# Mutating a minibinder against a ketosteroid isomerase-related protein

The target is a ketosteroid isomerase-related protein from Actinomycetes.

Target sequence: MLDHVNARPGDIDGATTTDEVRSALERYHDAVNRHDLDAVVAAFTDDGLIDCTPPPDGERYEGAAGVRALFRQLFDSDERTFETEELIVAGDRAVVRWRHHWVDAAGRPGHVRGVDVLRVRHGRIAEKLSYVKG

Starting minibinder: MLKTYRITNARLDGDTLYISARPAKDDDPNSNIVDVELDDKGTVAVKLNEDGSAKVGDKTFSALEVRRLIYSFYI

The predicted pose of the binder on its target:
């Protein structure tokens, strides 16, 4: 008998795996870069939290309605592309170093860099806490 | 002549705030709505006051409001 009855948390249902976290973030980032509002909303849990970058304490958007309101406004802004500089996964948490690029209405290029701290549950983002290099 | 716009981007370069905007829509939220005159590319540039505040058309943004506006486009 090849006995490995002690299933590891990463090998059983209910445990969040590195692959699950990575896949959830890839789907989300791809949806953002496609400007697919429905796909972005679906990438978050029903009670998902986004805490954005405005000083001093950010700005919170909660649930599907909050996520939708935020991204509707963002997709209505100047064209932007999101780029992952680095992804670090630890259990159900992730840290993403990112860069946004844009060209404004006057044709001037710009960029900004930041960090997201995320939590993933059941293949969807439960928390997205964002910080910008200032 | 001032028209009603929704701000779609804000960027600071030195003490000059560059604002992009589009015509306001009926279903826009009330935030970031200004009556302002834009150039032919849909932009306006304003100089910050010494305290960091700025007047954009009919609305004055406090220093904190300017920072929150700029950062609201960073996600």

All structures and outcomes here are computed rather than measured, and real binding may differ.

## R11Y/N32L

Predicted binding is greatly improved by the binder mutations R11Y/N32L, and this mutant becomes the incumbent. On the first strand, R11 holds a positive charge near the target's R108. Tyrosine removes that likely repulsion, lies against target W102 and D104, and hydrogen-bonds to D104 and R108. In a loop, L32 reaches target Q73, where asparagine has no lasting contact. Nearby, binder T8 and S20 gain hydrogen bonds to target D78, while N9 loses its own. Y11 offers the fuller explanation, though neither mutation is tested alone.

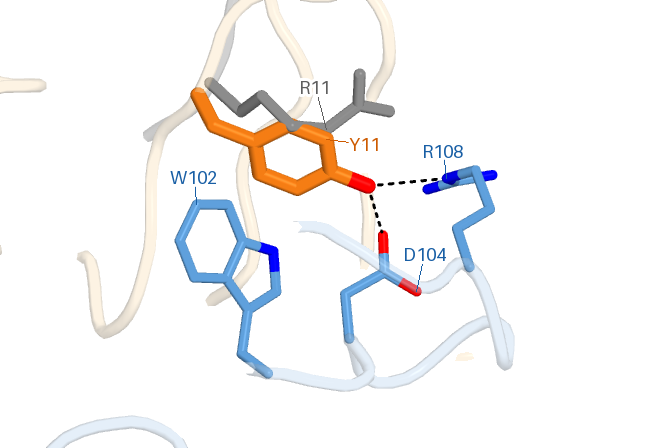
R11Y beside target W102, D104 and R108, with the old side chain in gray, the new one in orange and target residues in blue. Here and below, any dashes link polar atoms that lie close in one sampled model; only those that persist from model to model count as bonds in the text.

## S20V/R68K

This mutant comes out far behind the incumbent in the prediction, which cannot place it reliably on the target. Valine lacks the hydroxyl with which S20, on the second strand, bonds to target D78. The helix residue R68 rests against target P54 and P55, hydrogen-bonds to the P55 backbone and forms a salt bridge with E59. Lysine keeps the charge but may be unable to do all this at once.

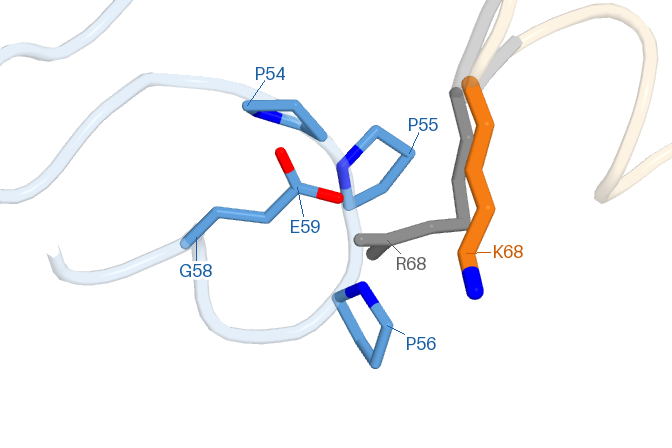
R68K with target P54, P55, P56, G58 and E59.

## R22I/R68M

Computed binding goes down sharply with R22I/R68M, and no trustworthy bound arrangement emerges. In the incumbent, R22 on the second strand pairs with target D76, and R68 with target E59. Both replacements are hydrophobic and cannot form salt bridges, a plausible cost at these acidic sites.

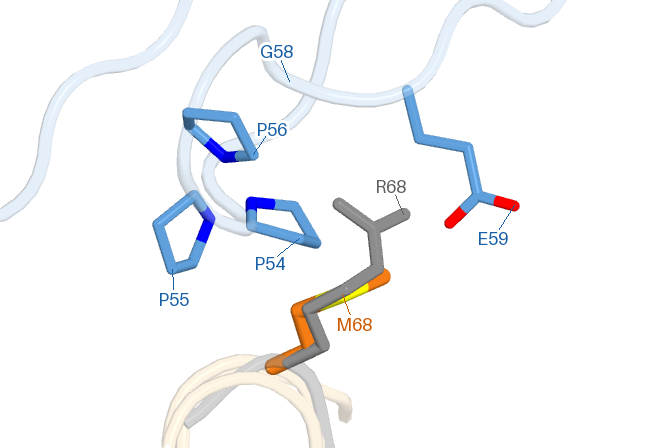
R68M, laid onto the incumbent's pose, with target P54, P55, P56, G58 and E59.

## Y11L/Y18E

Y11L/Y18E scores far below the incumbent, with its position on the target left uncertain. Leucine cannot make Y11's hydrogen bonds to target D104 and R108. On the second strand, glutamate removes the ring that Y18 lays against R108. An acid might seem a natural partner for that arginine, but any attraction apparently fails to make up for losing the tyrosines.

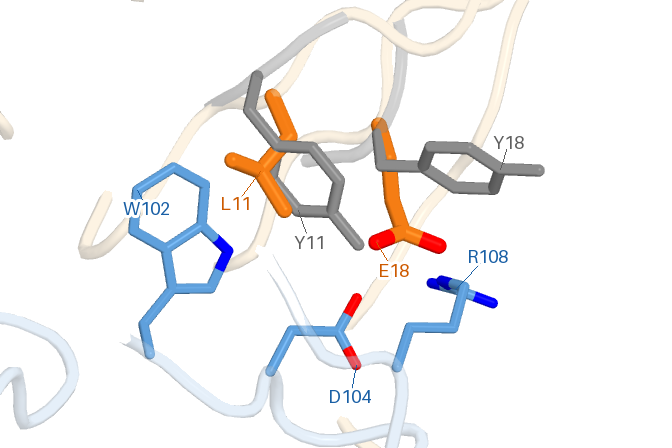
Y11L and Y18E, laid onto the incumbent's pose, with target W102, D104 and R108.

## R22N/K41V

Predicted binding is heavily reduced for R22N/K41V. The short, neutral N22 gives up the salt bridge to target D76 and finds no other partner. In a binder loop, V41 keeps lysine's contact with target A106 and adds A105, while binder D28 no longer sits near D76. Those changes look harmless or helpful, so the lost salt bridge is the likelier cause.

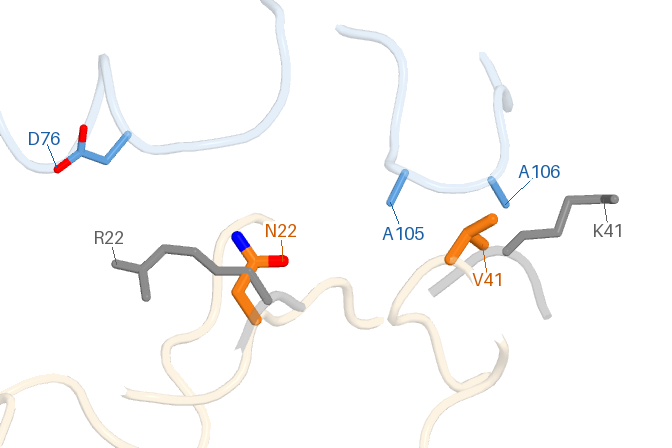
K41V and R22N with target D76, A105 and A106.

## L64Y/R67Q

The incumbent stays ahead of L64Y/R67Q in the prediction. Both helix residues originally lean on target P55. Y64 only grazes P55 and P56, Q67 only grazes P55, and binder R68 also stops packing against that proline. The helix seems to need a close fit here, which the bulkier ring and shorter amide together do not provide.

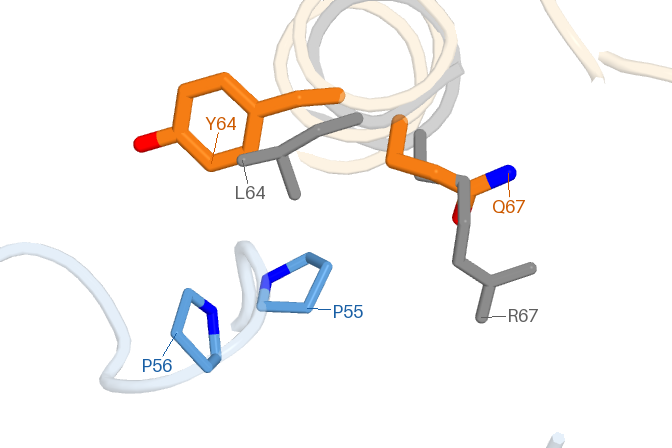
L64Y and R67Q with target P55 and P56.

## K25A/S72L

With K25A/S72L, computed binding goes down. Alanine removes a loop lysine's faint contact with target D76, and with it a positive charge near that acid. On the helix, L72 gets no more purchase on target P54 than serine does. Elsewhere, binder N30 gains a hydrogen bond to target Q73, but the bond between I75 and target H100 disappears. These small shifts do not single out a cause.

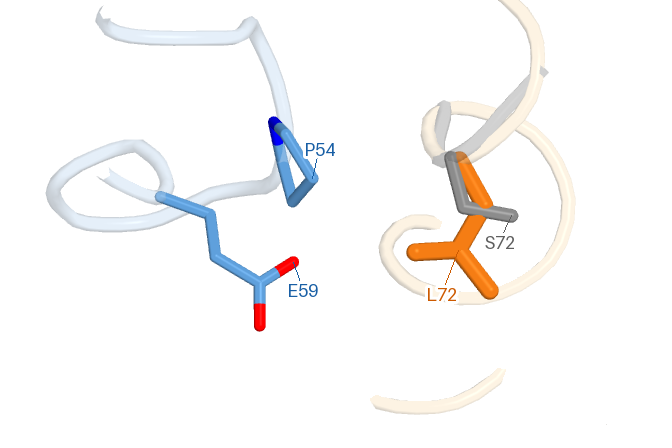
S72L with target P54 and E59.

## R6H/F73W

R6H/F73W comes out behind in the prediction. On the first strand, R6 hydrogen-bonds to target S77 and the backbone of Q73 and D76, and also forms a salt bridge with D76. Histidine, shorter and mostly neutral, merely brushes D76. At the end of the binder's helix, W73 keeps phenylalanine's contact with target S77 and adds packing against R80, while its backbone hydrogen bond switches from R80 to H100. Losing the arginine's network probably outweighs whatever the larger ring adds.

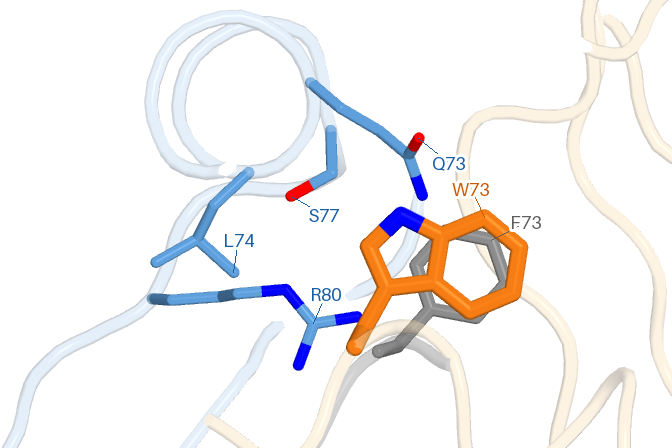
F73W with target Q73, L74, S77 and R80.

## L32M/L64I

Predicted binding is essentially unchanged by L32M/L64I, and the incumbent is kept. I64 sits against target P55 as leucine does, suggesting that a similar aliphatic side chain will serve. M32 loses leucine's contact with target Q73 at no apparent cost, so that contact may matter little.

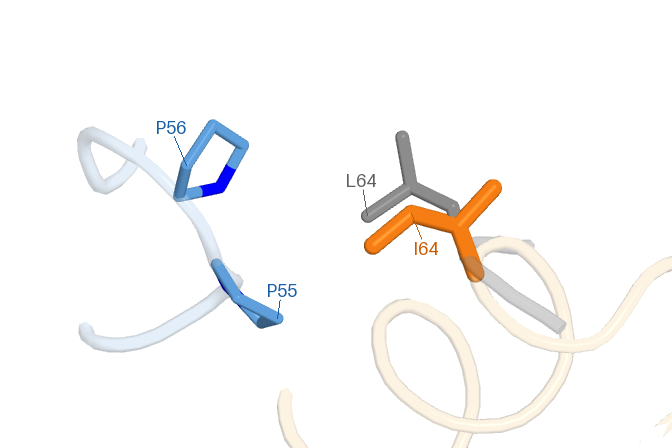
L64I with target P55 and P56.

## T8H/R67Y

This mutant scores below the incumbent. On the first strand, T8 nestles against target S77 and bonds to D78, including a backbone-to-backbone hydrogen bond. H8 still bonds to D78 and gains a backbone bond to S77, but loses the packing and the backbone pairing. Y67 preserves the helix's contact with target P55. Binder N9 and R22 gain hydrogen bonds, while R6 loses one to target Q73 and I75 one to H100. The larger residue may unsettle the strand's fit, though R67Y could contribute too.

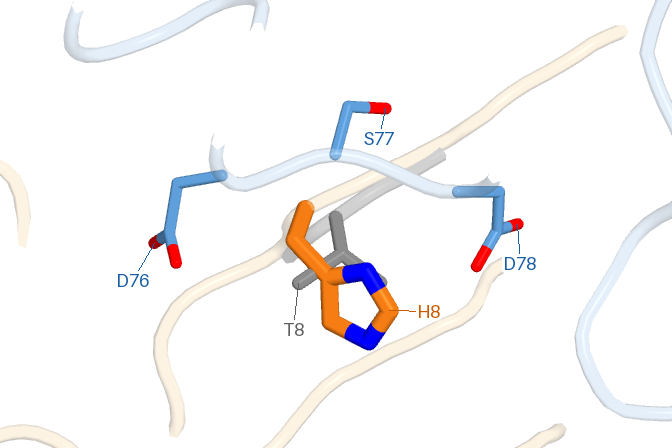
T8H with target D76, S77 and D78.

## L32Y/I75T

L32Y/I75T comes out about level in the prediction and is not carried forward. Y32, like methionine, loses touch with target Q73. The binder's terminal I75 sits among target C52, L70, F71 and L74, with a backbone hydrogen bond to H100. Threonine loses the C52 contact, keeps the rest and adds hydrogen bonding to target K128. Binder Y74 also shifts, losing its bond to target T53 and meeting R80 and H100. The new polar interactions may offset the smaller hydrophobic surface.

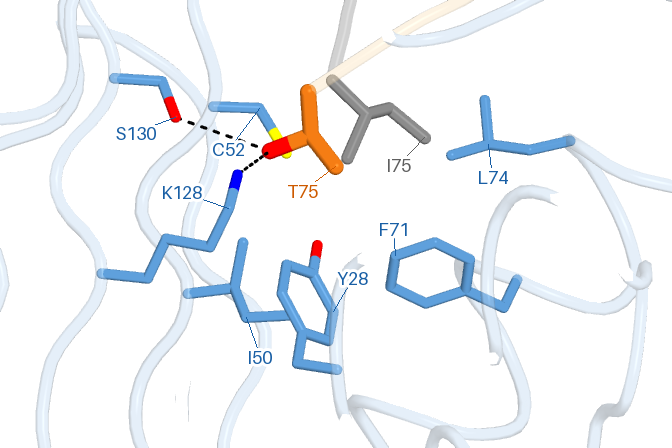
I75T with target Y28, I50, C52, F71, L74, K128 and S130.

## N9G/Y11R

Computed binding drops steeply for N9G/Y11R, and the complex cannot be modelled with confidence. Glycine removes the side chain with which N9 lies against target D78 and bonds to R80, and it may loosen the first strand. Y11R gives up the ring against target W102 and brings a positive charge back toward R108. The starting design is placed on the target despite having R11, which hints that glycine adds damage of its own.

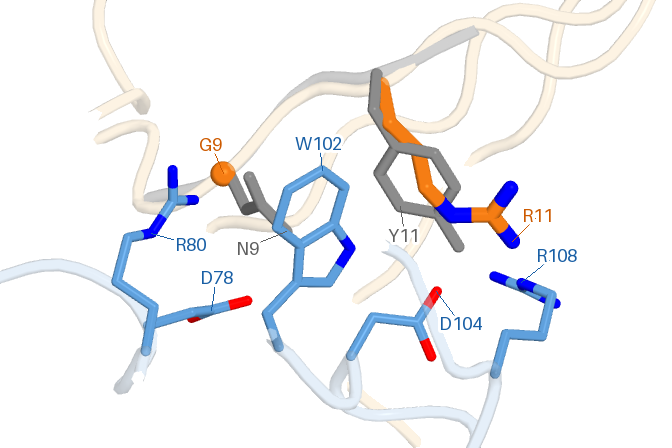
Y11R and N9G, laid onto the incumbent's pose, with target D78, R80, W102, D104 and R108.

## N9S/T43N

Predicted binding is greatly reduced by N9S/T43N, again without a dependable placement. Serine is polar but may be too short to stand in for N9 at target D78 and R80. On the fourth strand, T43 touches target A105, and asparagine is less suited both to a strand and to a small nonpolar partner. The two losses at position 9 point toward the asparagine there, without isolating it.

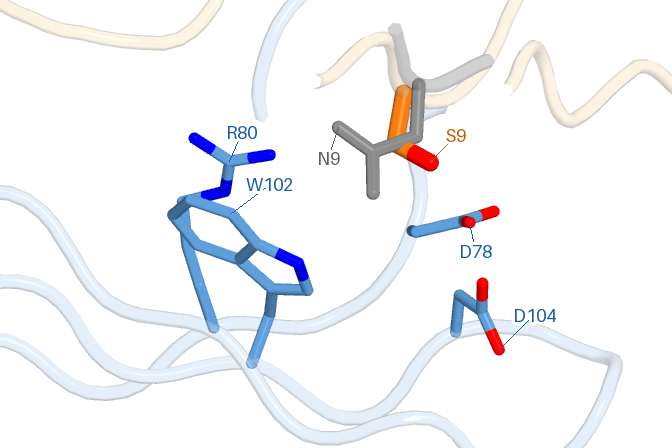
N9S, laid onto the incumbent's pose, with target D78, R80, W102 and D104.

## S20A/R68K

S20A/R68K falls far behind the incumbent in the prediction. A20 has no hydroxyl for target D78 and makes only slight contact with it. K68 skims target P55, without arginine's P54 contact, backbone hydrogen bond or salt bridge to E59. Binder L64 also leaves P55, and T43 leaves target A105. Charge alone evidently does not reproduce R68's contacts, although the two mutations' shares of the loss remain unknown.

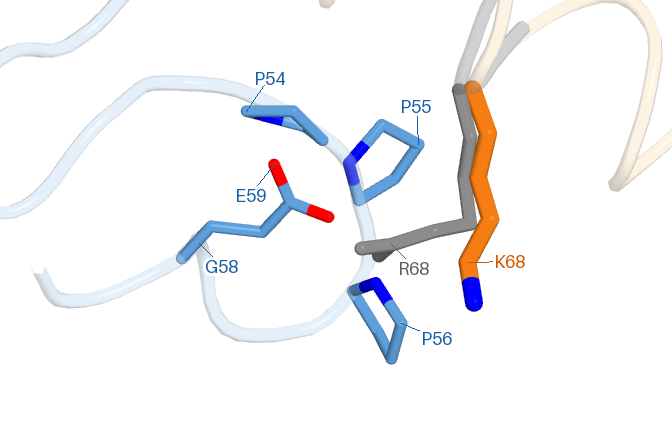
R68K with target P54, P55, P56, G58 and E59.

## S20V/I75V

The pair S20V/I75V scores far below the incumbent. V20 hardly meets target D78 and cannot replace serine's hydrogen bond. V75 stays against target L70, F71 and L74 but loses C52 and the bond to H100, while binder R67 leaves target P55. Every mutant lacking S20 fares very poorly, which implicates its hydroxyl. Valine at 75 may also hurt, since it is smaller than isoleucine without offering threonine's bond to target K128.

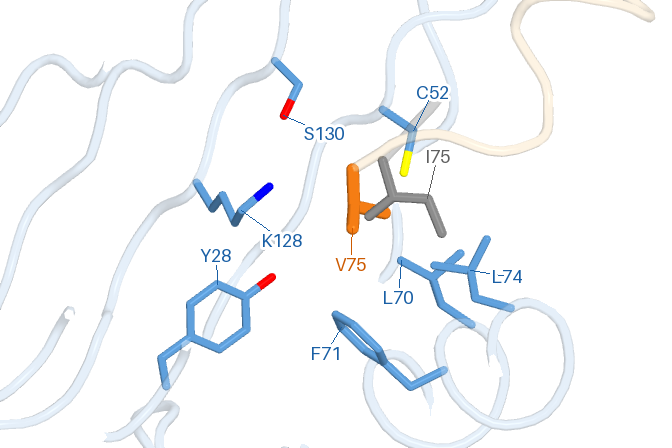
I75V with target Y28, C52, L70, F71, L74, K128 and S130.

## Y18K/F73M

Computed binding goes down with Y18K/F73M. K18 still lies along target R108 but now sets a positive charge beside it, much as R11 does in the starting design. Binder M73 keeps its backbone bond to target R80 and shifts its packing from S77 to R80. Binder Y71 also loses packing against target T53 and P54. Charge repulsion and a less snug helix are both plausible causes.

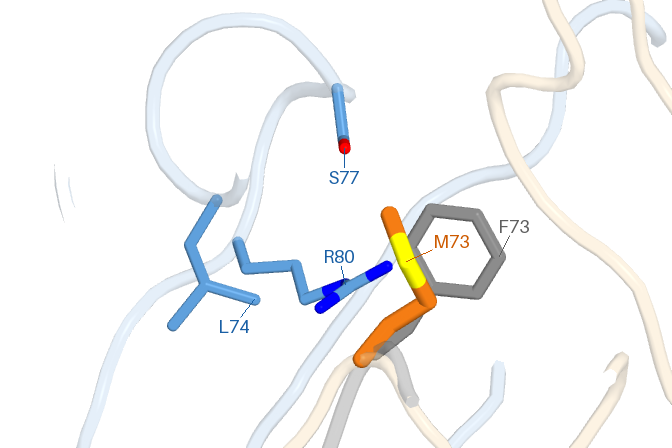
F73M with target L74, S77 and R80.

## K25R/N30P

K25R/N30P comes out ahead in the prediction and becomes the incumbent. Where K25 only brushes target D76, R25 forms a salt bridge with it, joining R22 at that acid. Neither asparagine nor proline at binder position 30 holds a contact with the target, but proline may stiffen the loop, and neighboring P29 now rests against target Q73. The salt bridge is the more direct explanation, though both mutations may help.

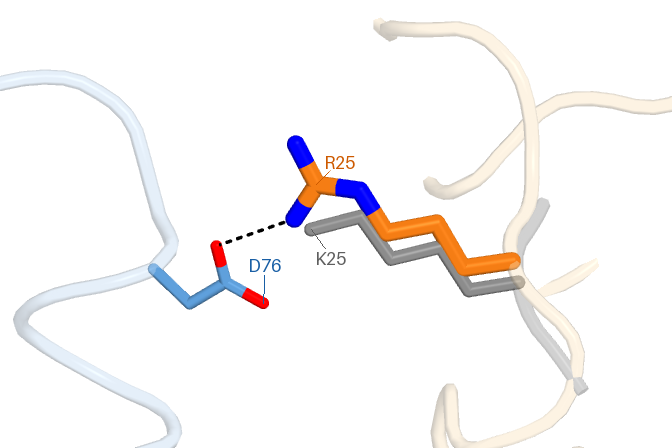
K25R with target D76.

## The resulting design

The best design overall carries R11Y/K25R/N30P/N32L. Its predicted binding is greatly improved over the start, and its interface is modelled with confidence.

Final minibinder: MLKTYRITNAYLDGDTLYISARPARDDDPPSLIVDVELDDKGTVAVKLNEDGSAKVGDKTFSALEVRRLIYSFYI

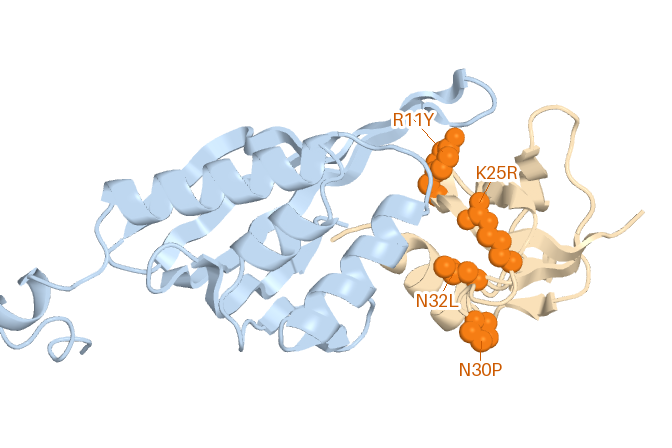
The whole final complex, with the target in pale blue, the binder in pale orange and side chains that differ from the start as orange spheres.

## What the predictions favor

Because the mutations come in pairs, preferences at single positions are inferences. Around target D76, the predictions favor arginines at binder positions 6, 22 and 25. Target S77, D78 and R80 suit compact hydrogen-bonding residues, namely binder T8, N9 and S20. Near target W102, D104 and R108, the preference is for tyrosines at binder positions 11 and 18, which offer flat rings and no charge.

On the helix, R68 appears especially valuable because it spans the target's P54, P55 and E59. Leucine or isoleucine at binder position 64 fits P55, and phenylalanine remains the best-supported choice at 73. Binder Y71 and Y74 supply aromatic packing against target V132 and backbone bonds to T53, although neither is ever mutated. The terminal I75 fills the hydrophobic site at target L70, F71 and L74, where threonine also seems tolerated. Position 32 looks permissive.

The predictions argue against positive charge beside target R108, against removing the binder's arginines at D76 or E59, and against nonpolar residues at binder position 20. They also discourage shrinking N9 or adding bulk at positions 8 and 64.